Biochemist: The target is a Trm112 family protein from Gammaproteobacteria: MDRKLLEILRCPITKQPLKLLDSTHLETLNRLISEGEMCWADGTAVTEPITEALVTDNQTTIYEVEDGIPVMLEDRSLAADLIFSQ

The starting nanobody, numbered sequentially like the target, is: QVQLQESGGGLVQAGGSLRLSCAASGRSFSLYIIGWFRQAPGKEREFVTAINRIGTNTNYADSVKGRFTISRDNAKNTAYLQMNSLKPEDTAVYYCAGGHAPAFTNDNKYKYWGQGTQVTVSS

Predicted structure:
Amino acid sequence: MDRKLLEILRCPITKQPLKLLDSTHLETLNRLISEGEMCWADGTAVTEPITEALVTDNQTTIYEVEDGIPVMLEDRSLAADLIFSQ
Amino acid sequence: QVQLQESGGGLVQAGGSLRLSCAASGRSFSLYIIGWFRQAPGKEREFVTAINRIGTNTNYADSVKGRFTISRDNAKNTAYLQMNSLKPEDTAVYYCAGGHAPAFTNDNKYKYWGQGTQVTVSS
């Protein structure tokens, strides 16, 4: 992920700044994906592991980074609730 | 965590209309899929309808399709259930539920539940 791009990225919904999701929380997210407990905002299941992600500073919303490119779409967002409750 | 509260229930004549509300507090409403379930006396709780986090996809039980409409207003932390053409068999306690998982119709995938609101449809 390009570091200078990260400095200017904002959540398209809340305009919150974003930071990289750390490896511990990424592991929790991928466990939940493997258990069938995660869906995209449009309600479709997340079926593949996520290798890089961003999270809003207020820890509510997660966006996937695909091949270094952040997917900053509301319907491709994930709720962060379950991964920060533990 | 999130707390959910239903309102708008009551007594209505068959053929009438009623609007239920589900208000959230504690966490952002946009984090949750919202479902409505109902339970009549002596029956198991059944799925009524659900709406995804952003309001673009909905699912309805066959028994209510065409008569009920779910919607949400994330800015107001509220979801709505518009119930038209009500029948006596719609009499039940109606529950609002919040969840994260993709199986909209499965009640064990919803972690947060309201206390319920009574809807009674007289013939």
């Amino acid at each position: 992920m390009d570091r200078k791009l990260l400095e200017i990225l904002r959540c398209p919904i809340t305009k919150q700044p974003l930071k990289l999701l750390d490896s511990t929380h990424l592991e929790t997210l991928n466990r939940l994906i493997s258990e069938g407990e995660m869906c995209w905002a449009d309600g479709t299941a997340v079926t593949e592991p996520i290798t890089e992600a961003l999270v809003t500073d207020n820890q509510t919303t997660i966006y996937e980074v695909e091949d270094g490119i952040p997917v900053m779409l509301e319907d491709r967002s994930l709720a962060a609730d379950l991964i920060f409750s533990q | 965590q999130v707390q959910l509260q239903e309102s708008g229930g009551g007594l209505v004549q068959a053929g009438g209309s009623l609007r239920l509300s589900c208000a959230a507090s504690g966490r952002s409403f946009s984090l949750y899929i919202i479902g409505w379930f109902r339970q009549a006396p002596g029956k198991e709780r059944e799925f009524v309808t659900a709406i995804n986090r952003i309001g673009t996809n909905t699912n309805y039980a066959d028994s209510v399709k065409g008569r009920f409409t779910i919607s949400r207003d994330n800015a107001k932390n509220t979801a709505y259930l518009q119930m038209n053409s009500l029948k006596p068999e719609d009499t039940a306690v109606y529950y609002c539920a919040g969840g994260h998982a993709p199986a909209f119709t499965n009640d064990n995938k919803y972690k947060y539940w309201g206390q319920g609101t009574q809807v009674t449809v007289s013939s």

Structural biologist: Every structure and binding effect we discuss is computed, not measured.

Biochemist: In the first round, do R53S, A101D and F104L make the nanobody a weaker binder?

Structural biologist: Yes, weaker by prediction, with no reliable docking. The binder's Arg53, in CDR2, rests against target Ala41 and Ala79 and hydrogen-bonds to the backbones of Ala41 and Ser77. Serine may be too short to fill that space, though Asp101 could also be repelled by target Glu37, and Leu104 replaces a ring lying on target Gly43.

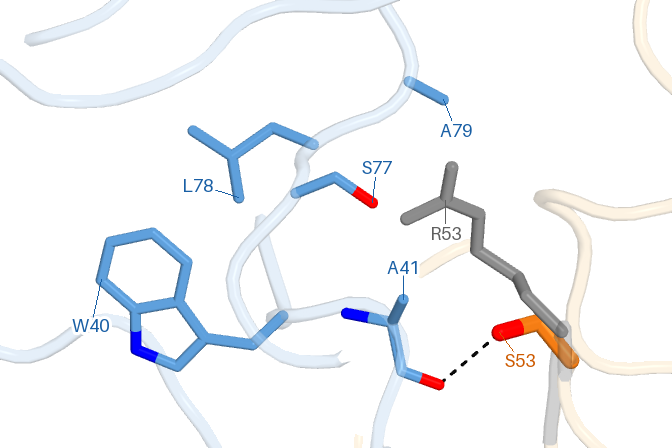
R53S beside target Ala41, Ser77 and Ala79, with the old side chain gray, the new one orange and target residues blue. Dashes in these pictures mark polar contacts in a single prediction; only those that persist from model to model count as bonds in the text.

Biochemist: Is the R53T, T56D variant stronger or weaker than its parent, the best design so far?

Structural biologist: Much weaker, the prediction says, and its placement is uncertain. Threonine lacks arginine's reach, while Asp56 puts a negative charge where the binder grazes target Asp42. Either could hurt.

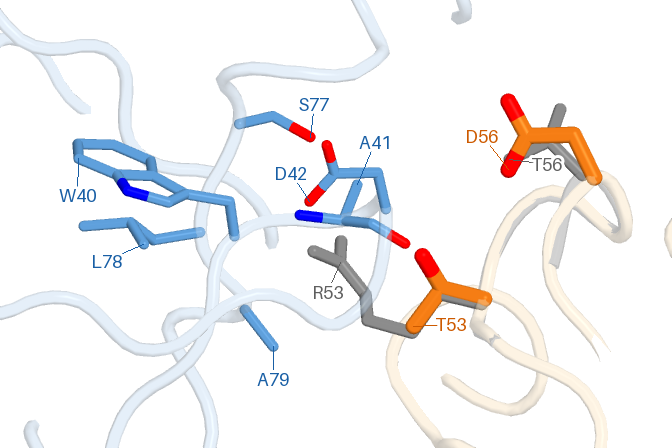
R53T and T56D laid onto the parent's pose, near target Ala41, Asp42 and Ser77.

Biochemist: How do L31I and I54S affect recognition?

Structural biologist: Predicted recognition suffers, and no clear pose emerges. The binder's Leu31, in CDR1, lies against target Thr60 and Ala79, and its Ile54 against Ala41, Glu74 and Asp75. Isoleucine branches closer to the backbone and serine offers less nonpolar surface, so both patches may fit less snugly.

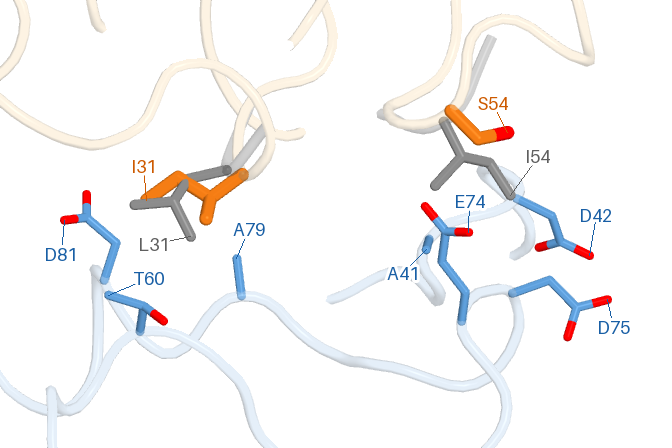
I54S and L31I laid onto the parent's pose, near target Ala41, Thr60, Glu74, Asp75 and Ala79.

Biochemist: With L31I, N52F and A101L, does the binder hold on any differently?

Structural biologist: Yes, it is expected to lose hold, and its position is unresolved. The binder's Asn52 hydrogen-bonds to the backbone of target Asp42, which a phenyl ring cannot do. That is a plausible cost, but I can't separate it from reshaping residue 31 or enlarging 101.

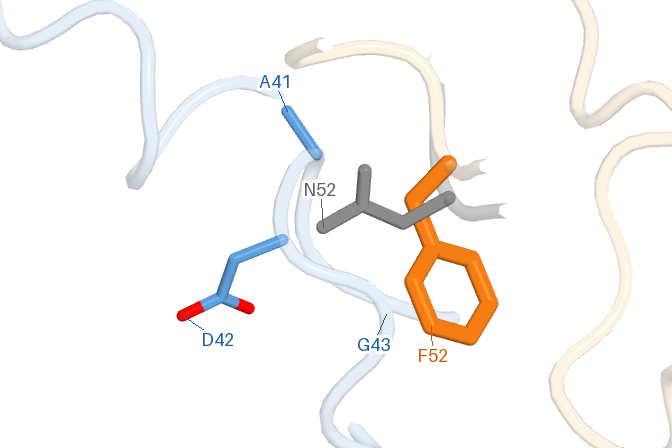
N52F beside target Ala41, Asp42 and Gly43.

Biochemist: What do L31F and P102I do to target engagement?

Structural biologist: Probably weaken it; the model finds no convincing arrangement. The binder's Pro102, in CDR3, nestles against target Cys39 and Ala45. Isoleucine removes its backbone constraint, while phenylalanine may crowd target Thr60.

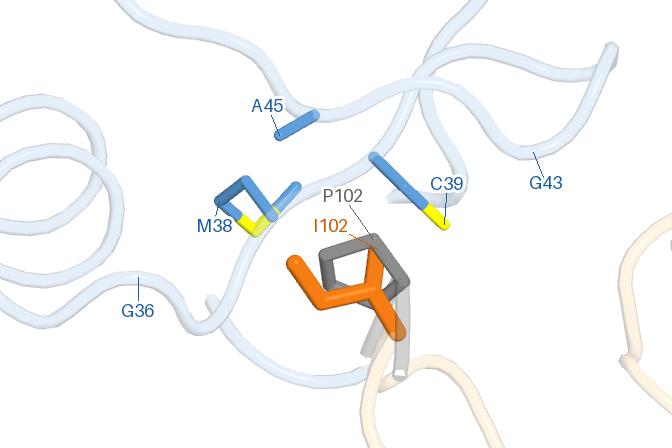
P102I near target Met38, Cys39 and Ala45.

Biochemist: Do R53K and Y112F weaken the binder?

Structural biologist: Yes, by prediction, and the docking is doubtful. Lysine keeps the charge but lacks arginine's flat, multi-donor tip, so charge alone may not suffice beside target Ser77. However, binder residue 112 also loses its hydroxyl near target Asp81.

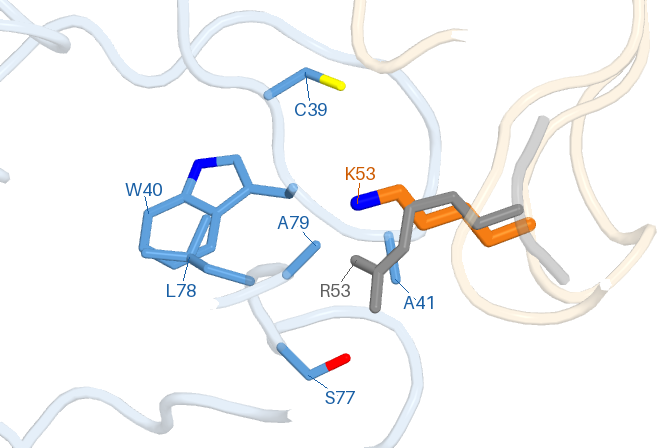
R53K near target Trp40, Ala41 and Ser77.

Biochemist: Is H100Y with F104Q stronger or weaker?

Structural biologist: Neither; it is predicted about on par, so the parent stays. Like histidine, the binder's Tyr100 hydrogen-bonds to target Asp81 and touches Leu82, and it also reaches Ala79. The binder's Arg27 settles against Asp81, but its Gln104 gives up the contact with target Gly43. Gains and losses may cancel.

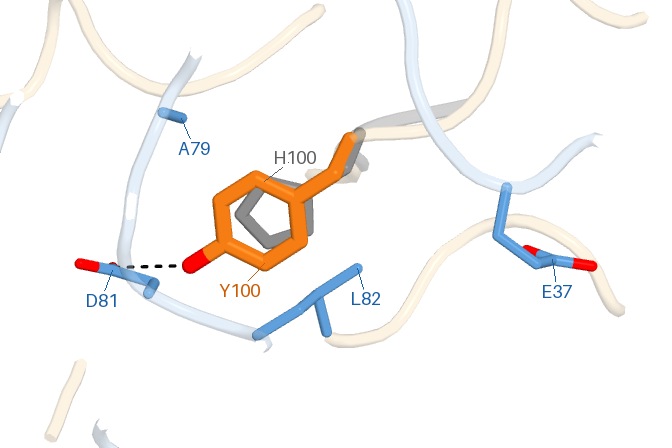
H100Y beside target Ala79, Asp81 and Leu82.

Biochemist: How does recognition respond to H100V, A101N and D107E?

Structural biologist: It improves in the prediction, making this the new parent. The binder's Val100 trades the hydrogen bond to target Asp81 for a nonpolar fit against Ala79 and Leu82, while its Lys111 forms a salt bridge with Asp81. Asn101 hydrogen-bonds to target Glu37, which alanine only brushed, and Pro102 gains target Met38. Binder Leu31 and Arg53 leave Ala79, and Glu107 has no lasting contact. The new polar pairings may help, but no change is tested alone.

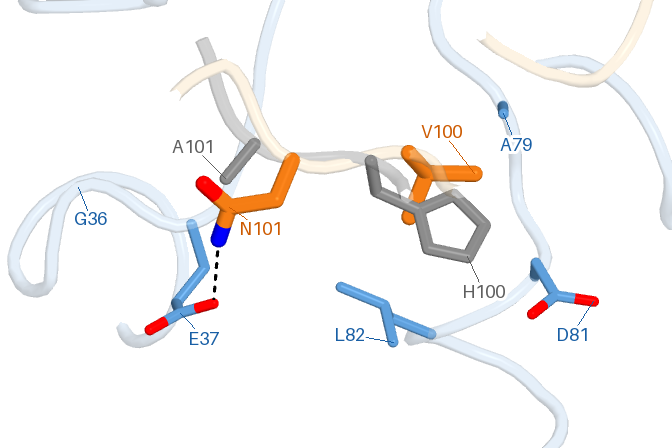
H100V and A101N near target Glu37, Ala79, Asp81 and Leu82.

Biochemist: Do S30A and P102F alter its hold?

Structural biologist: Yes, the predicted hold drops sharply, with no dependable pose. The binder's Pro102 now fits among target Glu37, Met38, Cys39 and Ala45, where phenylalanine may be too large. Its Ser30 only skims target Ile13.

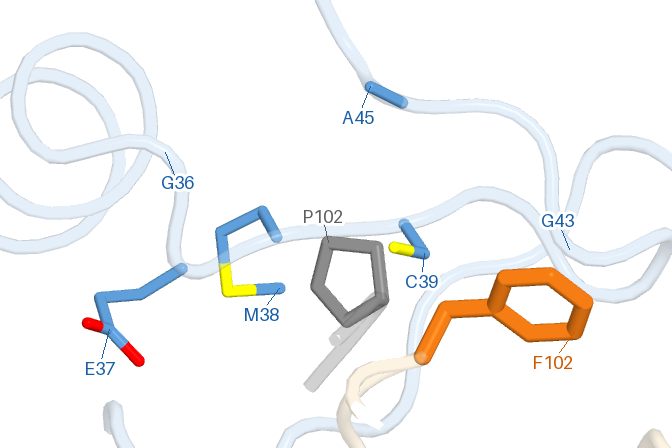
P102F near target Glu37, Met38, Cys39 and Ala45.

Biochemist: What would you predict for engagement with L31Y and P102L?

Structural biologist: Probably much weaker engagement, and the binder cannot be placed reliably. Leucine is nonpolar but lacks proline's compact ring, while tyrosine adds bulk where the binder meets target Thr60.

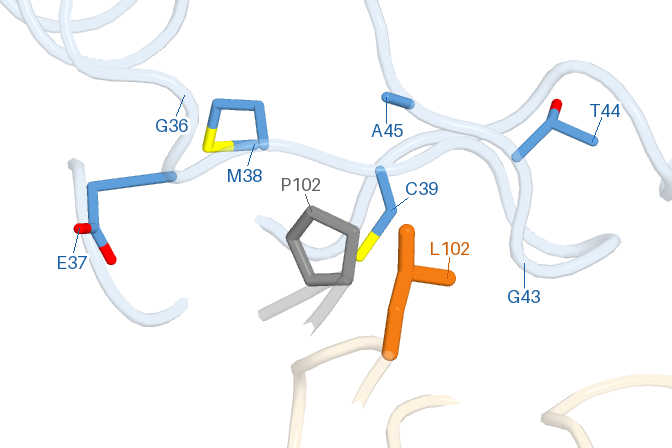
P102L near target Met38, Cys39, Thr44 and Ala45.

Biochemist: Does L31Y with P102G make a weaker binder?

Structural biologist: Yes, far weaker by prediction, again without a settled pose. Glycine cannot crowd the site, but it removes surface and loosens the loop. Proline's shape and rigidity would explain all its replacements, although each comes with another change, here Tyr31 again.

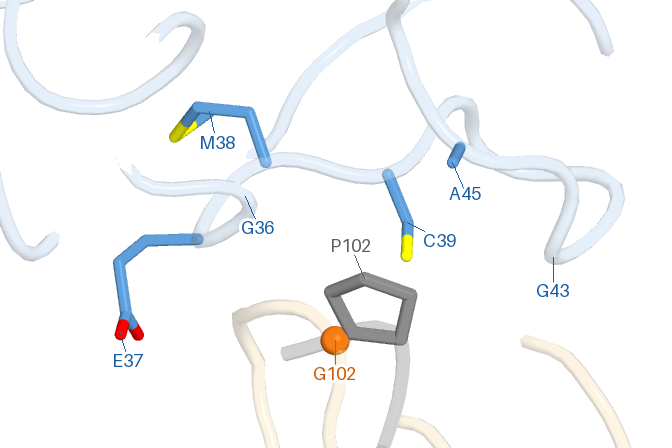
P102G near target Met38, Cys39 and Ala45.

Biochemist: Is the I33V, A103R, K111H variant stronger or weaker?

Structural biologist: Much weaker in the model, with uncertain docking. The binder's Ile33 just reaches target Cys39, its Ala103 makes no stable contact, and its Lys111 pairs with target Asp81. Those contacts don't reveal which change is responsible.

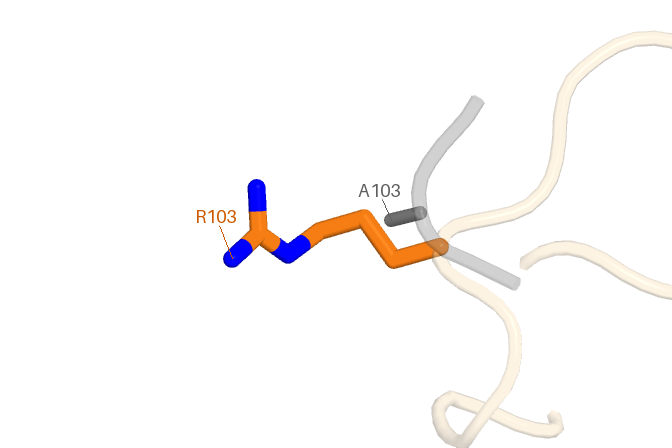
A103R, with no target residue close enough to be drawn.

Biochemist: What happens to recognition with R53I and N101K?

Structural biologist: It is predicted to suffer badly, leaving no credible pose. Isoleucine's side chain cannot hydrogen-bond to target Ser77, a partner of the binder's Arg53. Lysine could complement target Glu37 in charge, but may be too long to replace Asn101's hydrogen bond.

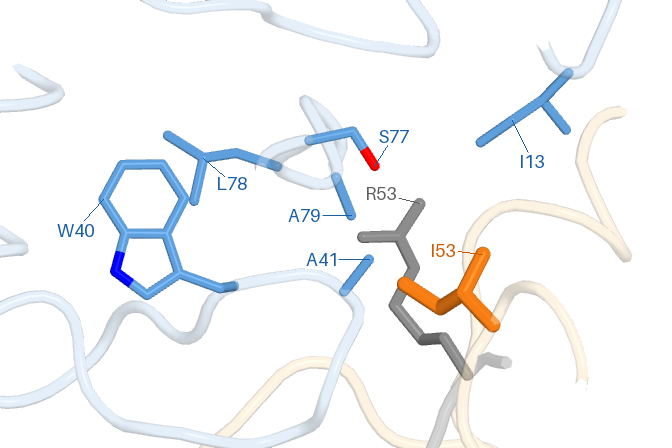
R53I near target Trp40, Ala41 and Ser77.

Biochemist: If we swap in V100P and K111A, does the hold change?

Structural biologist: Yes, a large loss is expected, and the pose is unclear. Proline may distort the loop where the binder's Val100 meets target Ala79 and Leu82, while alanine cannot pair with target Asp81.

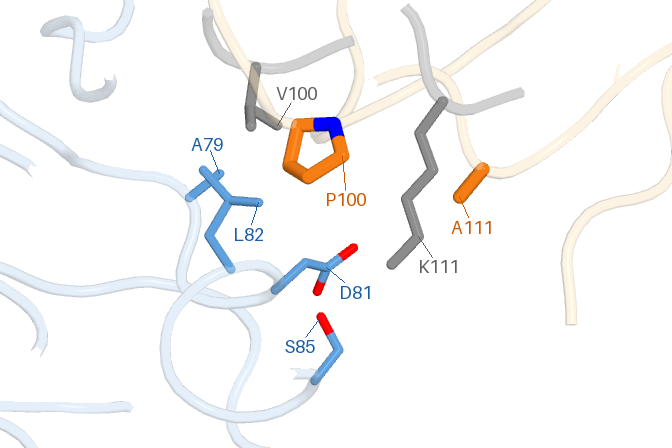
V100P and K111A near target Ala79, Asp81 and Leu82.

Biochemist: What follows for engagement from K111H and Y112I?

Structural biologist: Probably much stronger engagement, and this becomes the parent. The binder's His111 replaces the salt bridge to target Asp81 with a hydrogen bond and close contact, while Ile112 gives up tyrosine's bond to it. CDR1 engages more, with Ser30 bonding to target Glu74 and both Leu31 and Tyr32 meeting Ala79, though the binder's Ile54 leaves Glu74 and Asp75. The interface seems to reseat. Since K111H also appears in a poor variant, its companions evidently matter.

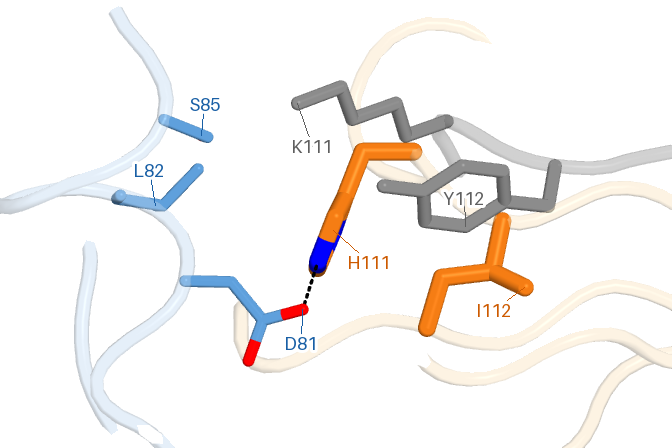
K111H and Y112I near target Asp81, Leu82 and Ser85.

Biochemist: Do S28R and F104Y make it a weaker binder?

Structural biologist: Yes, weaker by prediction. The binder's Arg28 reaches target Thr60, where serine only grazed Ile13, but Tyr104 merely skims target Asp42 and Gly43. Losing phenylalanine's fit on Gly43 may contribute, yet the glutamine variant loses it too and stays level, so the cause is unclear.

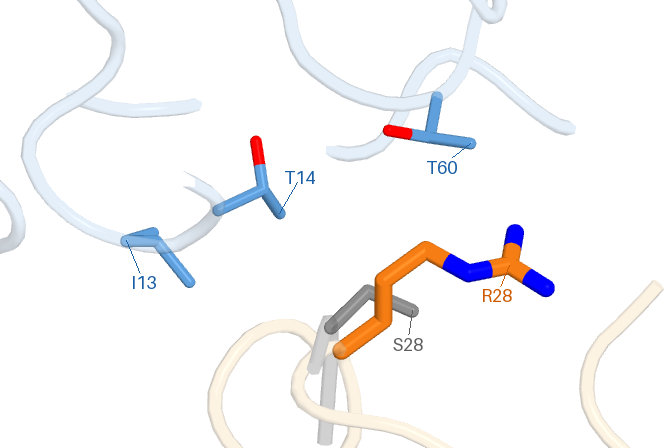
S28R near target Ile13, Thr14 and Thr60.

Biochemist: Is S28D with N52L stronger or weaker?

Structural biologist: Far weaker, as computed, with no trustworthy placement. Leucine is near asparagine's size but, like phenylalanine, cannot bond to the backbone of target Asp42. That suggests the binder needs a polar group at 52, although Asp28 also brings charge near nonpolar target Ile13.

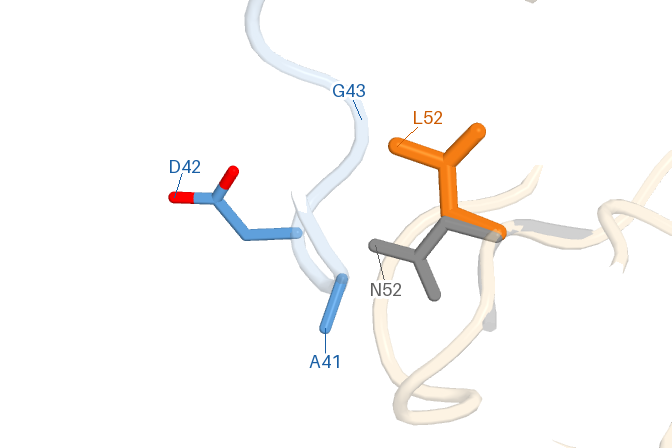
N52L laid onto the parent's pose, beside target Ala41, Asp42 and Gly43.

Biochemist: How do V100H, N101S and F104W affect recognition?

Structural biologist: Modelled recognition suffers. The binder's His100 bonds to target Asp81, but the backbone hydrogen bond that Val100 makes with target Cys39 in this parent disappears. Ser101 loses the bond to target Glu37, while Trp104 still covers Gly43. Binder Ile54 regains target Glu74 and Asp75, but Ser30 and Tyr32 lose contacts, suggesting that the reseating is partly undone.

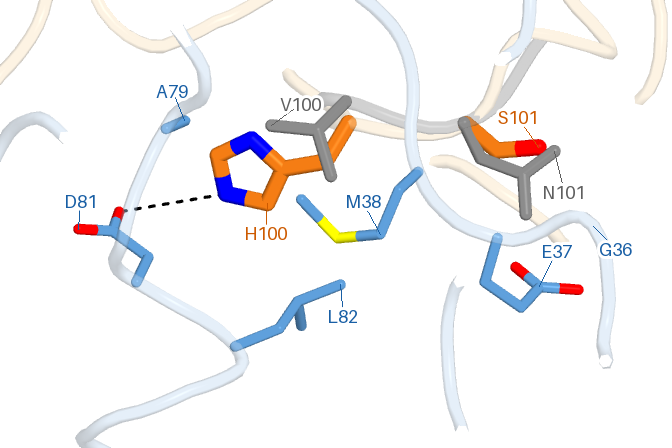
V100H and N101S near target Glu37, Met38, Asp81 and Leu82.

Biochemist: With I33L and N57T, does it hold on differently?

Structural biologist: Yes, it is predicted to hold on better, and both changes are kept. The binder's Leu33 touches target Cys39 more lightly than isoleucine does, and its Thr57 just reaches target Asp42, where asparagine has no steady contact. These small shifts don't explain the gain.

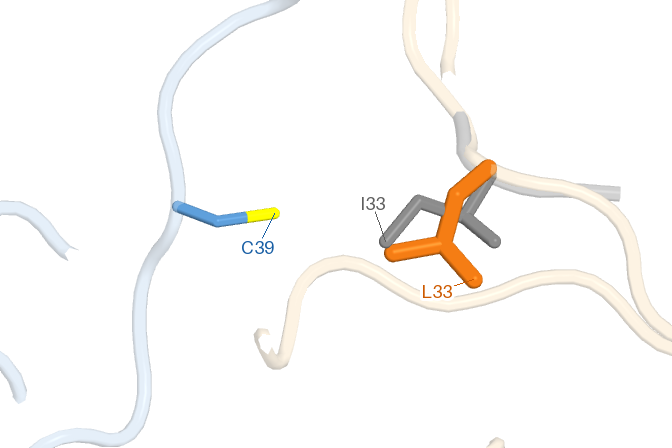
I33L beside target Cys39.

Biochemist: Which design is best overall?

Structural biologist: That one, carrying I33L, N57T, H100V, A101N, D107E, K111H and Y112I. It is predicted to bind far better than the start, with a confidently modelled interface. Its sequence is: QVQLQESGGGLVQAGGSLRLSCAASGRSFSLYLIGWFRQAPGKEREFVTAINRIGTTTNYADSVKGRFTISRDNAKNTAYLQMNSLKPEDTAVYYCAGGVNPAFTNENKYHIWGQGTQVTVSS

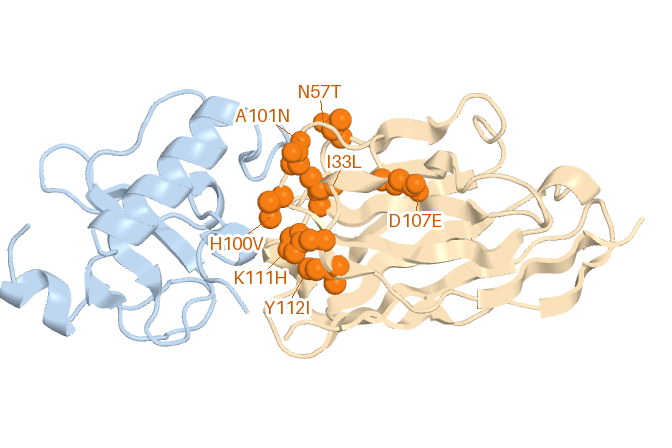
The final complex, with the target pale blue, the binder pale orange and side chains that differ from the start as orange spheres.

Biochemist: So what does this target want from a binder?

Structural biologist: The predictions favor compact nonpolar side chains in CDR3: Val100 against target Met38 and Leu82, with its backbone bonded to Cys39, and Pro102 against Met38, Cys39 and Ala45. In CDR2, they favor Asn52's amide at the backbone of target Asp42, Arg53's long, hydrogen-bonding side chain by Ala41 and Ser77, and nonpolar Ile54 on Ala41. In CDR1, Leu31 and Tyr32 cover target Ala79.

The target's acidic residues get hydrogen-bond donors or positive charges from the binder: Asn101 and Lys109 for Glu37, Ser30 for Glu74, and Arg27, Tyr32 and His111 for Asp81.

The predictions argue against replacing the binder's Leu31, Arg53 or Pro102, or making position 52 nonpolar. Because every round combines changes, each of these preferences is an inference.